Target, a colicin E5 ribonuclease domain-containing protein from the Telluria group: MIIDDKILEQLEARGWTEQEVLDLIDTKPVGRSSDNRTPRKTGDGGGRRDTATVYGSRDGGHIVVNDRTGEVVHISDKNDPYWKSDSRIIWE

Starting binder, an 87-residue minibinder: DEEERRLRRRIRELLRRRARRLGIRLGEVEELPDDDDGYPYFLFAKGDLPVKQEISIDLDEDPEEIADRVIRAVRRAFEELARRARQ

This is the structural model for those sequences.
């Protein structure tokens, strides 16, 4: 699992600790998504065209992890009751 | 990137037209409050609705389809809020 500086900076503001994120990847997945970042958005300049796994819960917060690279692509905002998850996620 | 900026401008224009036709206030929908250019690409709908709808986009998507997805998602979120308010 890889957590870049962008995600690290978002943790507290979005209601996460790093340990909570680490704990979630050991749980049963709750959905599927994708990581389609462009080359400008990745640290290695290569972009992404990968499947991704969603961990957590639909209502209590979730994270999205790239299946190939182990990168945490997205964390939900647990502190915003009006935050609606990405429509691309397929909940299992 | 200039391609991404053009796509976002086109989406904003389409959303304004659709909102006007539907008689809803989605002017602030064009704002992208998490504009760090990371993935997923976020397009939050903020207008008159108390929702922040996460919408990821790909650069090769049809902007008309993106606008339709946003409108549908916002209307669904509003319907859920209205339903809960009646309880």

The site centered on the target loop from Asp80 to Arg88, flanked by His74 and the basic residues Lys6, Arg40, Lys41 and Arg49. The binder's second strand paired with this loop through backbone hydrogen bonds. All structures and outcomes were computational, each verdict coming from a predicted interface rather than an assay. Each variant was compared with the parent, the best design up to that point. Substituted residues belong to the binder, and their partners are marked as the target's.

The first variant had arginine in place of Glu28, a loop residue without steady target contact, and threonine in place of Ile55, which grazed target Asp86 from the second strand. The pair was predicted to be beneficial and became the parent. Neither position gained contacts, but the backbone of binder Ser56 added a hydrogen bond to target Arg88. Threonine suits strands and may have fitted these polar surroundings better, although neither substitution was isolated.

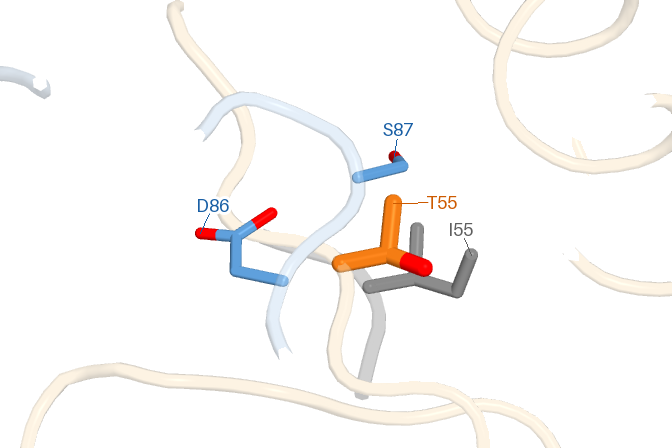
Threonine in place of Ile55 near target Asp86 and Ser87, with the old side chain gray, the new one orange and target residues blue. Only one of the repeated predictions is pictured each time, with dashes for its possible hydrogen bonds; some don't hold up in repeat predictions, and the text doesn't count them.

Phenylalanine was put in place of Tyr39, a loop residue lying against target Val73, His74 and Asp86, and leucine in place of Arg69, which hydrogen-bonded to target Ser87 from the second helix, close to the like-charged target Arg88. The predicted effect was deleterious. Phe39 additionally reached target Val64, while Leu69 kept its packing but lost the hydrogen bond. Removing polar groups may have cost more than relieving the repulsion gained.

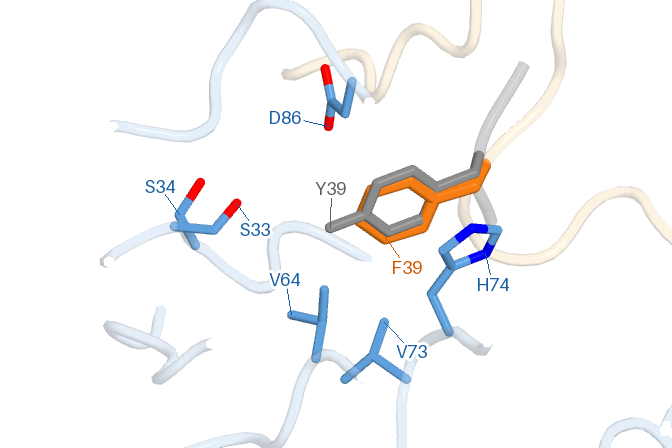
Phenylalanine in place of Tyr39, with target Val64, Val73, His74 and Asp86.

The next variant carried valine in place of Asp35, which brushed target Lys41, and serine in place of Asp58, which rested on target Asn36. These loop substitutions were predicted to be neutral, and the parent was retained. Val35 made no steady contact and Ser58 still met Asn36, suggesting that neither charge was essential.

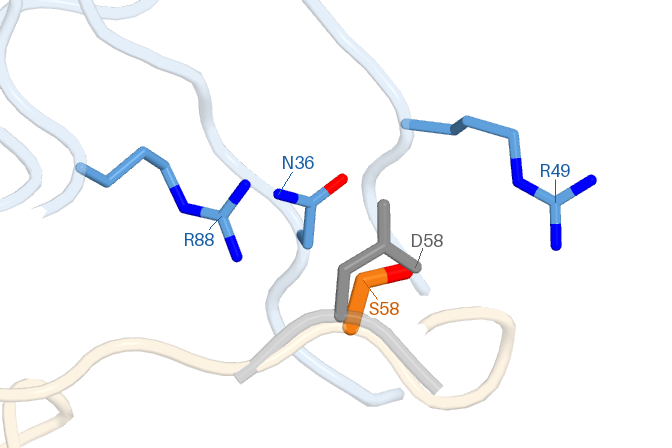
Serine in place of Asp58, with target Asn36, Arg49 and Arg88.

Leucine in place of Tyr39, the ring against target Val73, His74 and Asp86, was combined with phenylalanine in place of Gln53, a strand residue hydrogen-bonded to the backbone of target Ser85. This was predicted to be strongly deleterious. The binder could not be placed reliably, so the cause was uncertain, but leucine lacks a flat ring and phenylalanine cannot form glutamine's bond.

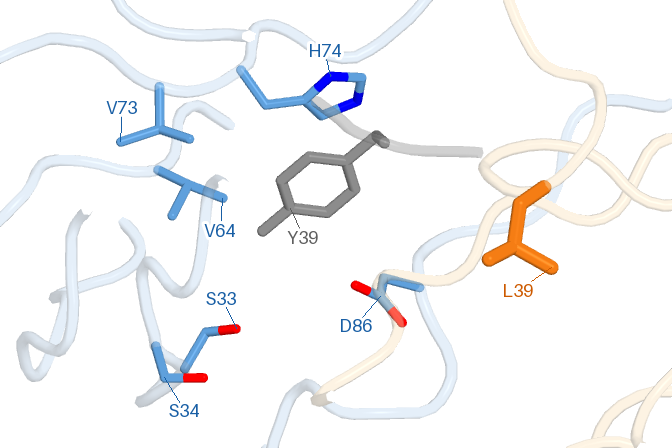
Leucine in place of Tyr39, overlaid on the parent's pose, with target Val73, His74 and Asp86.

Another variant had aspartate in place of Gly38, in a loop skimming target Lys6 and Lys41; isoleucine in place of Val51, on target Lys84; and aspartate in place of Glu79, a helix residue without steady contact. Predicted to be beneficial, all three were carried forward. Asp38 formed a salt bridge with target Lys6 and lay against target Arg37 and Lys41, Ile51 stayed on Lys84, and the backbone of binder Asp37 bonded to Lys41. An acid plausibly suited this basic patch, though the larger isoleucine may also have helped.

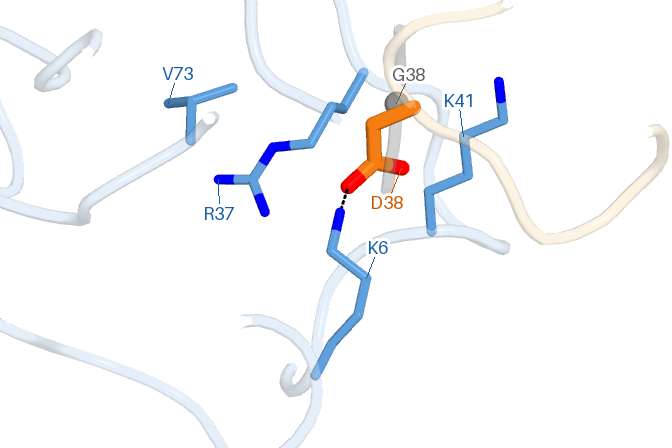
Aspartate in place of Gly38, with target Lys6, Arg37 and Lys41.

In the first strand, isoleucine was put in place of Pro40 and tyrosine in place of Phe42, neither of which steadily touched the target. The prediction was beneficial, making this the new parent. The new residues also stayed off the target, and binder Asp38 lost its packing on target Lys41, so contacts did not explain the gain. Replacing proline may have steadied the binder's sheet.

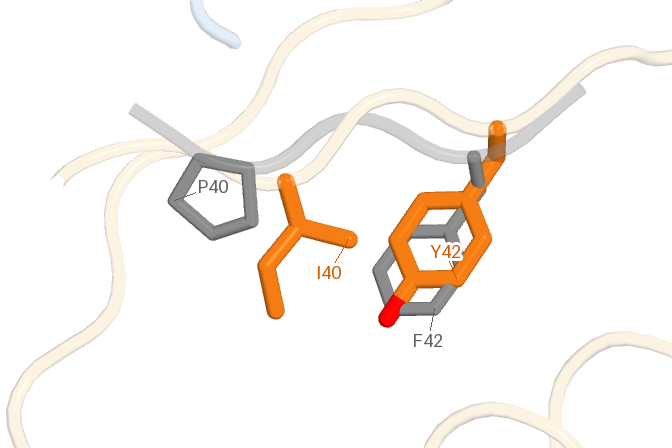
Isoleucine in place of Pro40 and tyrosine in place of Phe42, with no target residue near enough to draw.

Binder Glu54, in the second strand, hydrogen-bonded to target His74, Trp83 and the backbone of Asp86, while Thr55 grazed Asp86. Asparagine in place of Glu54, with leucine in place of Thr55, was predicted to be deleterious. Asn54 kept the backbone pairing but lost those bonds, and Leu55 remained marginal. The shorter, uncharged side chain probably could not span glutamate's partners.

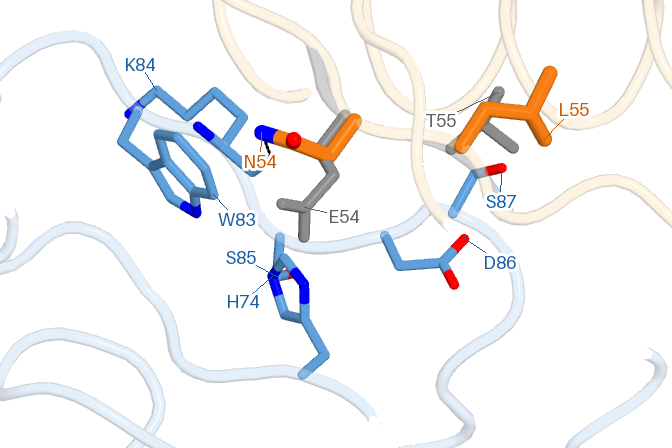
Asparagine in place of Glu54 and leucine in place of Thr55, with target His74, Trp83, Asp86 and Ser87.

Arginine in place of Glu54, the partner of target His74 and Trp83, was paired with glutamate in place of Arg69, which lay on target Ser87. A strongly deleterious effect was predicted. Glu69 formed a salt bridge with target Arg88, but binder Ser56 lost its side-chain bond there. Arg54 kept His74, lost Trp83 and approached target Arg14, suggesting a pocket unsuited to positive charge.

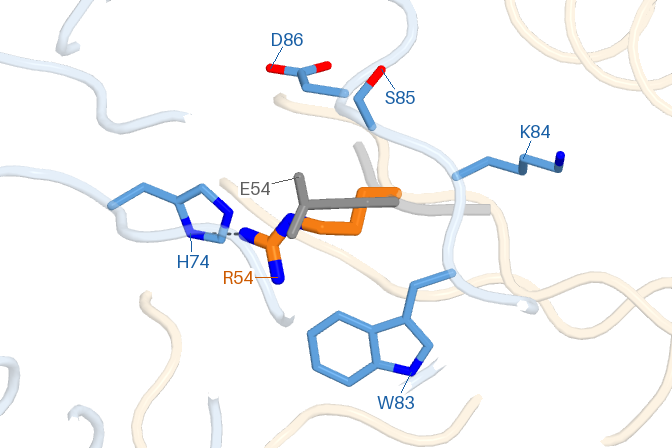
Arginine in place of Glu54, with target His74, Trp83 and Asp86.

The following variant carried serine in place of Tyr39 (against target His74 and Asp86), tryptophan in place of Gln53 (bonded to target Ser85) and tyrosine in place of Ser56 (a loop residue bonded to target Asp86 and Arg88). It was predicted to be strongly deleterious. No dependable complex emerged; lost packing at position 39 and crowding by the new rings were both possible causes.

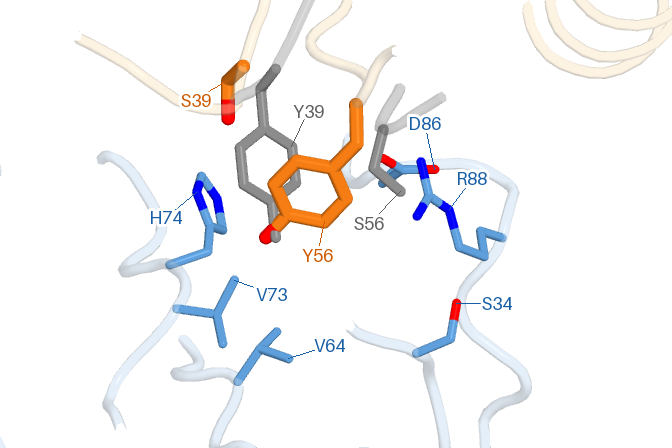
Tyrosine in place of Ser56 and serine in place of Tyr39, with target His74, Asp86 and Arg88.

Tyrosine in place of Asp38, lysine in place of Gln53 and tryptophan in place of Leu59 altered the residues meeting target Arg37, Ser85 and Thr38, respectively. Together they were predicted to be strongly deleterious. Those contacts persisted, and Tyr38 and Lys53 added hydrogen bonds to target Ser34 and Ser87, although binder Asp37 lost its bond to target Lys41. The contacts explained little, but added positive charge may have clashed with this largely basic site.

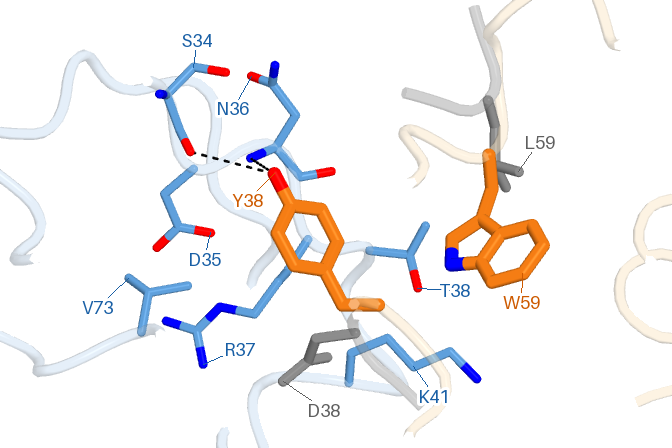
Tyrosine in place of Asp38 and tryptophan in place of Leu59, with target Ser34, Arg37, Thr38 and Lys41.

Aspartate was put in place of Glu61, a loop residue salt-bridged to target Arg88, and tyrosine in place of Arg69, on target Ser87. The combination was predicted to be deleterious. Asp61 kept the bridge and Tyr69 bonded to Arg88, but binder Ser56 lost its side-chain bond to that arginine, so one interaction may simply have displaced a better one.

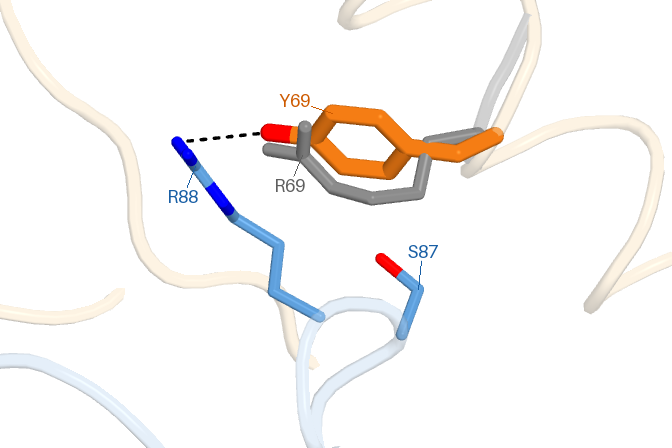
Tyrosine in place of Arg69, with target Ser87 and Arg88.

Isoleucine in place of Gln53, which bonded to the backbone of target Ser85, accompanied valine in place of Leu81, a helix residue off the interface. The predicted outcome was strongly deleterious. Ile53 leaned on target Lys84 without the hydrogen bond, and Val81 made no steady contact. Nonpolar packing seemed a poor replacement for the amide.

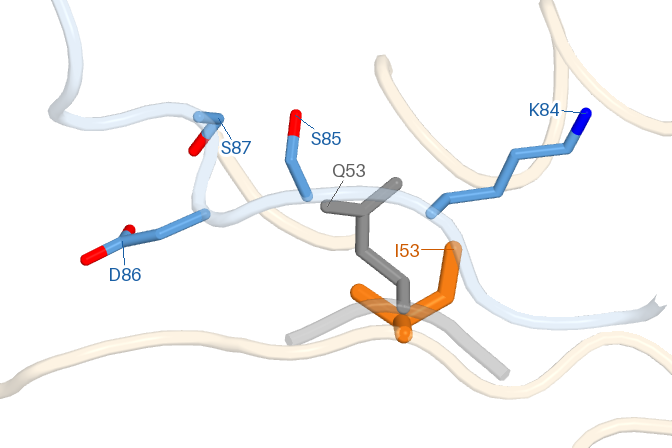
Isoleucine in place of Gln53, with target Lys84 and Ser85.

Tyrosine in place of Arg8, a first-helix residue near the like-charged target Lys41, was tested with serine in place of Thr55, at the edge of target Asp86. This variant was predicted to be deleterious. Both new residues made only glancing contact, and binder Glu4 lost its salt bridge to Lys41, which may have outweighed any relief from repulsion.

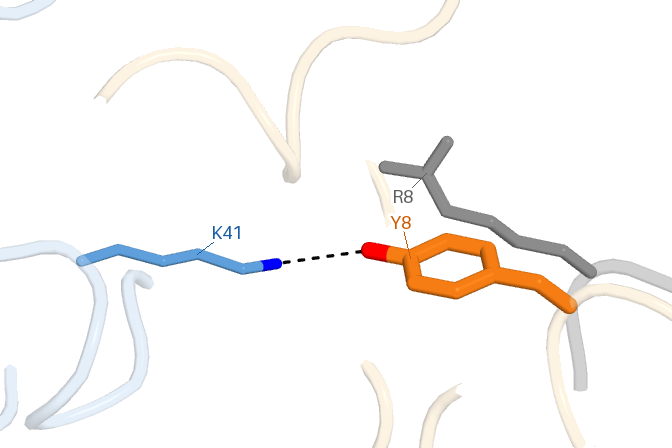
Tyrosine in place of Arg8, with target Lys41.

Binder Lys52, in the second strand, formed a salt bridge with target Asp80, and Asp60, in a loop, with target Arg49. Arginine in place of Lys52 and proline in place of Asp60 were jointly predicted to be deleterious. Arg52 bridged both target Asp77 and Asp80, whereas Pro60 had no steady contact, pointing to the lost acid or a constrained loop.

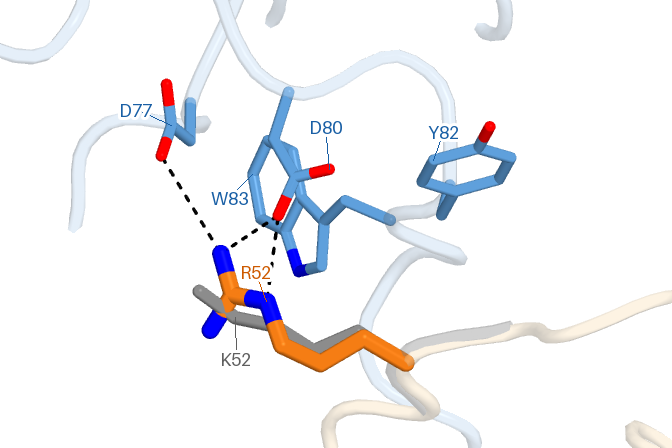
Arginine in place of Lys52, with target Asp77 and Asp80.

Isoleucine in place of Gln53, the partner of target Ser85, recurred with methionine in place of Val70, a helix residue grazing target Ser87. Again the prediction was strongly deleterious. Met70 remained peripheral, and Ile53 traded the hydrogen bond for packing on target Lys84. The same result with different companions implicated the isoleucine.

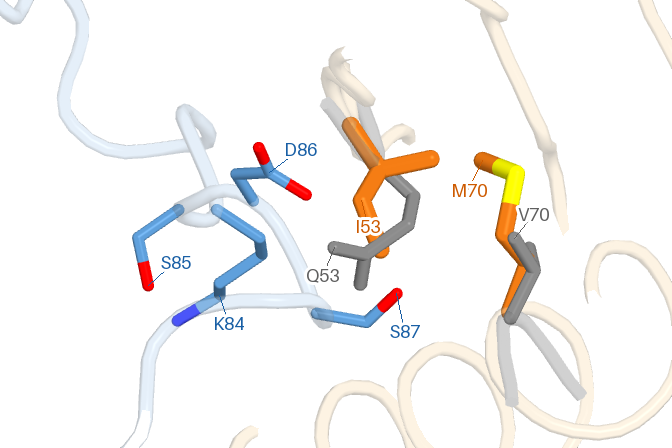
Isoleucine in place of Gln53 and methionine in place of Val70, with target Lys84, Ser85 and Ser87.

A further variant had isoleucine in place of Leu14 (first helix, no steady contact), glutamine in place of Thr55 (grazing target Asp86) and alanine in place of Ser56 (bonded to target Asp86 and Arg88). It was predicted to be deleterious. Ile14 stayed off the target and Gln55 bonded to target Ser87, but Ala56 retained only its backbone bond to Asp86. The missing hydroxyl was the likeliest cause.

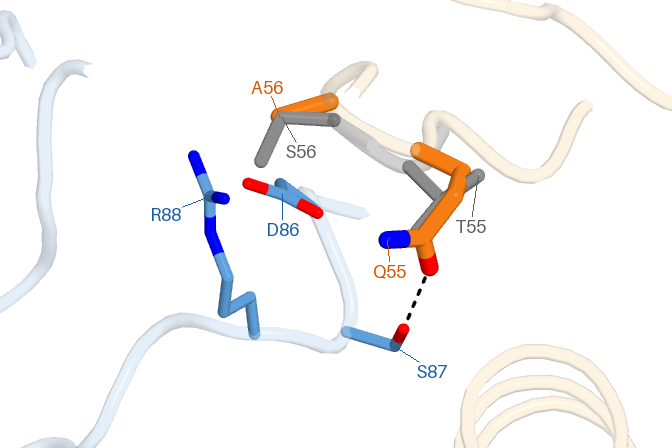
Alanine in place of Ser56 and glutamine in place of Thr55, with target Asp86, Ser87 and Arg88.

Arginine in place of Lys52, the partner of target Asp80, was then combined with glutamine in place of Thr55, beside target Asp86. The pair was predicted to be neutral and was not adopted. Arg52 added a salt bridge to target Asp77, and Gln55 bonded to target Asp86 and Ser87. Both thus appeared tolerated, suggesting that their earlier companions, particularly Pro60 and Ala56, caused those losses.

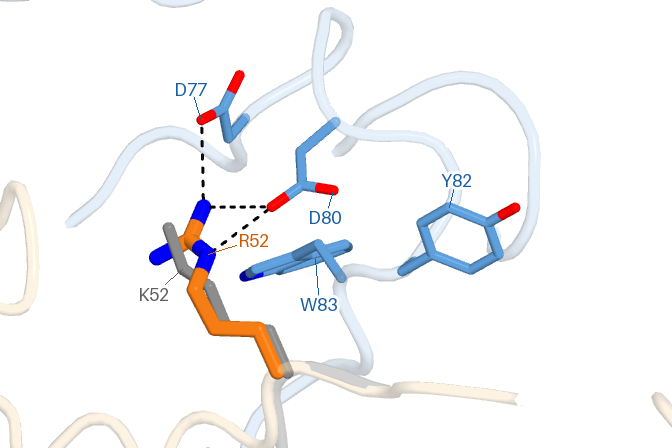
Arginine in place of Lys52, with target Asp77, Asp80, Tyr82 and Trp83.

Phenylalanine in place of Glu4 (salt-bridged from the first helix to target Arg40 and Lys41) came with lysine in place of Glu54 (bonded to target His74 and Trp83) and lysine in place of Arg69 (on target Ser87). The set was predicted to be strongly deleterious. No reliable binding arrangement was found, plausibly because acids facing a basic surface had been removed.

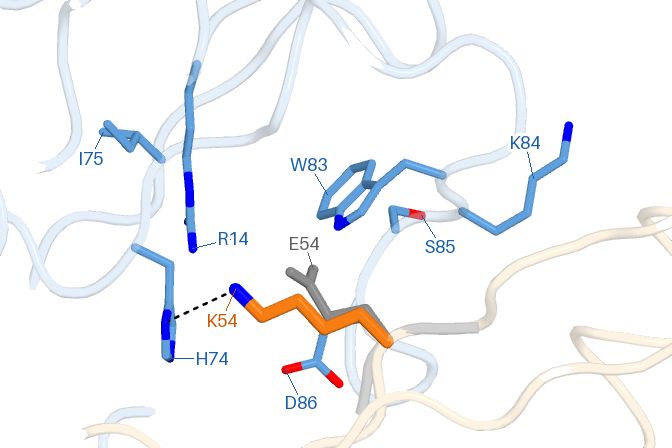
Lysine in place of Glu54, with target Arg14, His74 and Trp83.

Valine in place of Ile51, on target Lys84, restored the starting residue, alongside threonine in place of Glu61, salt-bridged to target Arg88. A strongly deleterious effect was predicted. Val51 only skimmed target Tyr82 and Lys84, and Thr61 lost the bridge. Reduced packing and lost charge pairing may both have contributed.

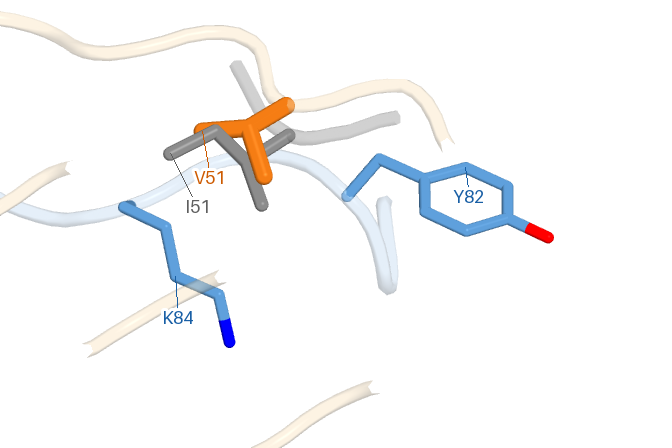
Valine in place of Ile51, with target Tyr82 and Lys84.

The best design was therefore the sixth variant, carrying Arg28, Asp38, Ile40, Tyr42, Ile51, Thr55 and Asp79. Its interface was confidently modelled and predicted to be far better than the starting one.

Final binder: DEEERRLRRRIRELLRRRARRLGIRLGRVEELPDDDDDYIYYLFAKGDLPIKQETSIDLDEDPEEIADRVIRAVRRAFDELARRARQ

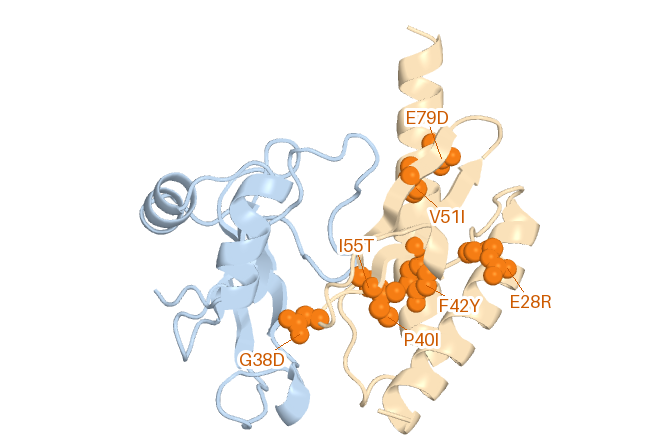
The final complex, with the target pale blue, the binder pale orange and side chains that differ from the start as orange spheres.

Overall, the predictions favored a binder strand paired with the backbone of target Tyr82 and Lys84. Along and just beyond it, they favored isoleucine at 51 against target Lys84, lysine or arginine at 52 facing target Asp80, glutamine at 53 for target Ser85, glutamate at 54 for target His74 and Trp83, and serine at 56 for target Asp86 and Arg88. Around this core, they favored tyrosine at 39 against target His74, and acids at 4, 38, 60 and 61 facing the target's lysines and arginines.

The predictions disfavored hydrophobic residues at 53, positive charge at 54, and loss of the Ser56 hydroxyl or the Tyr39 ring. Every variant replacing binder Arg69 also fared worse, despite its proximity to target Arg88. Because substitutions always came in groups, these preferences remained inferences, best supported where they recurred, as at positions 53 and 54.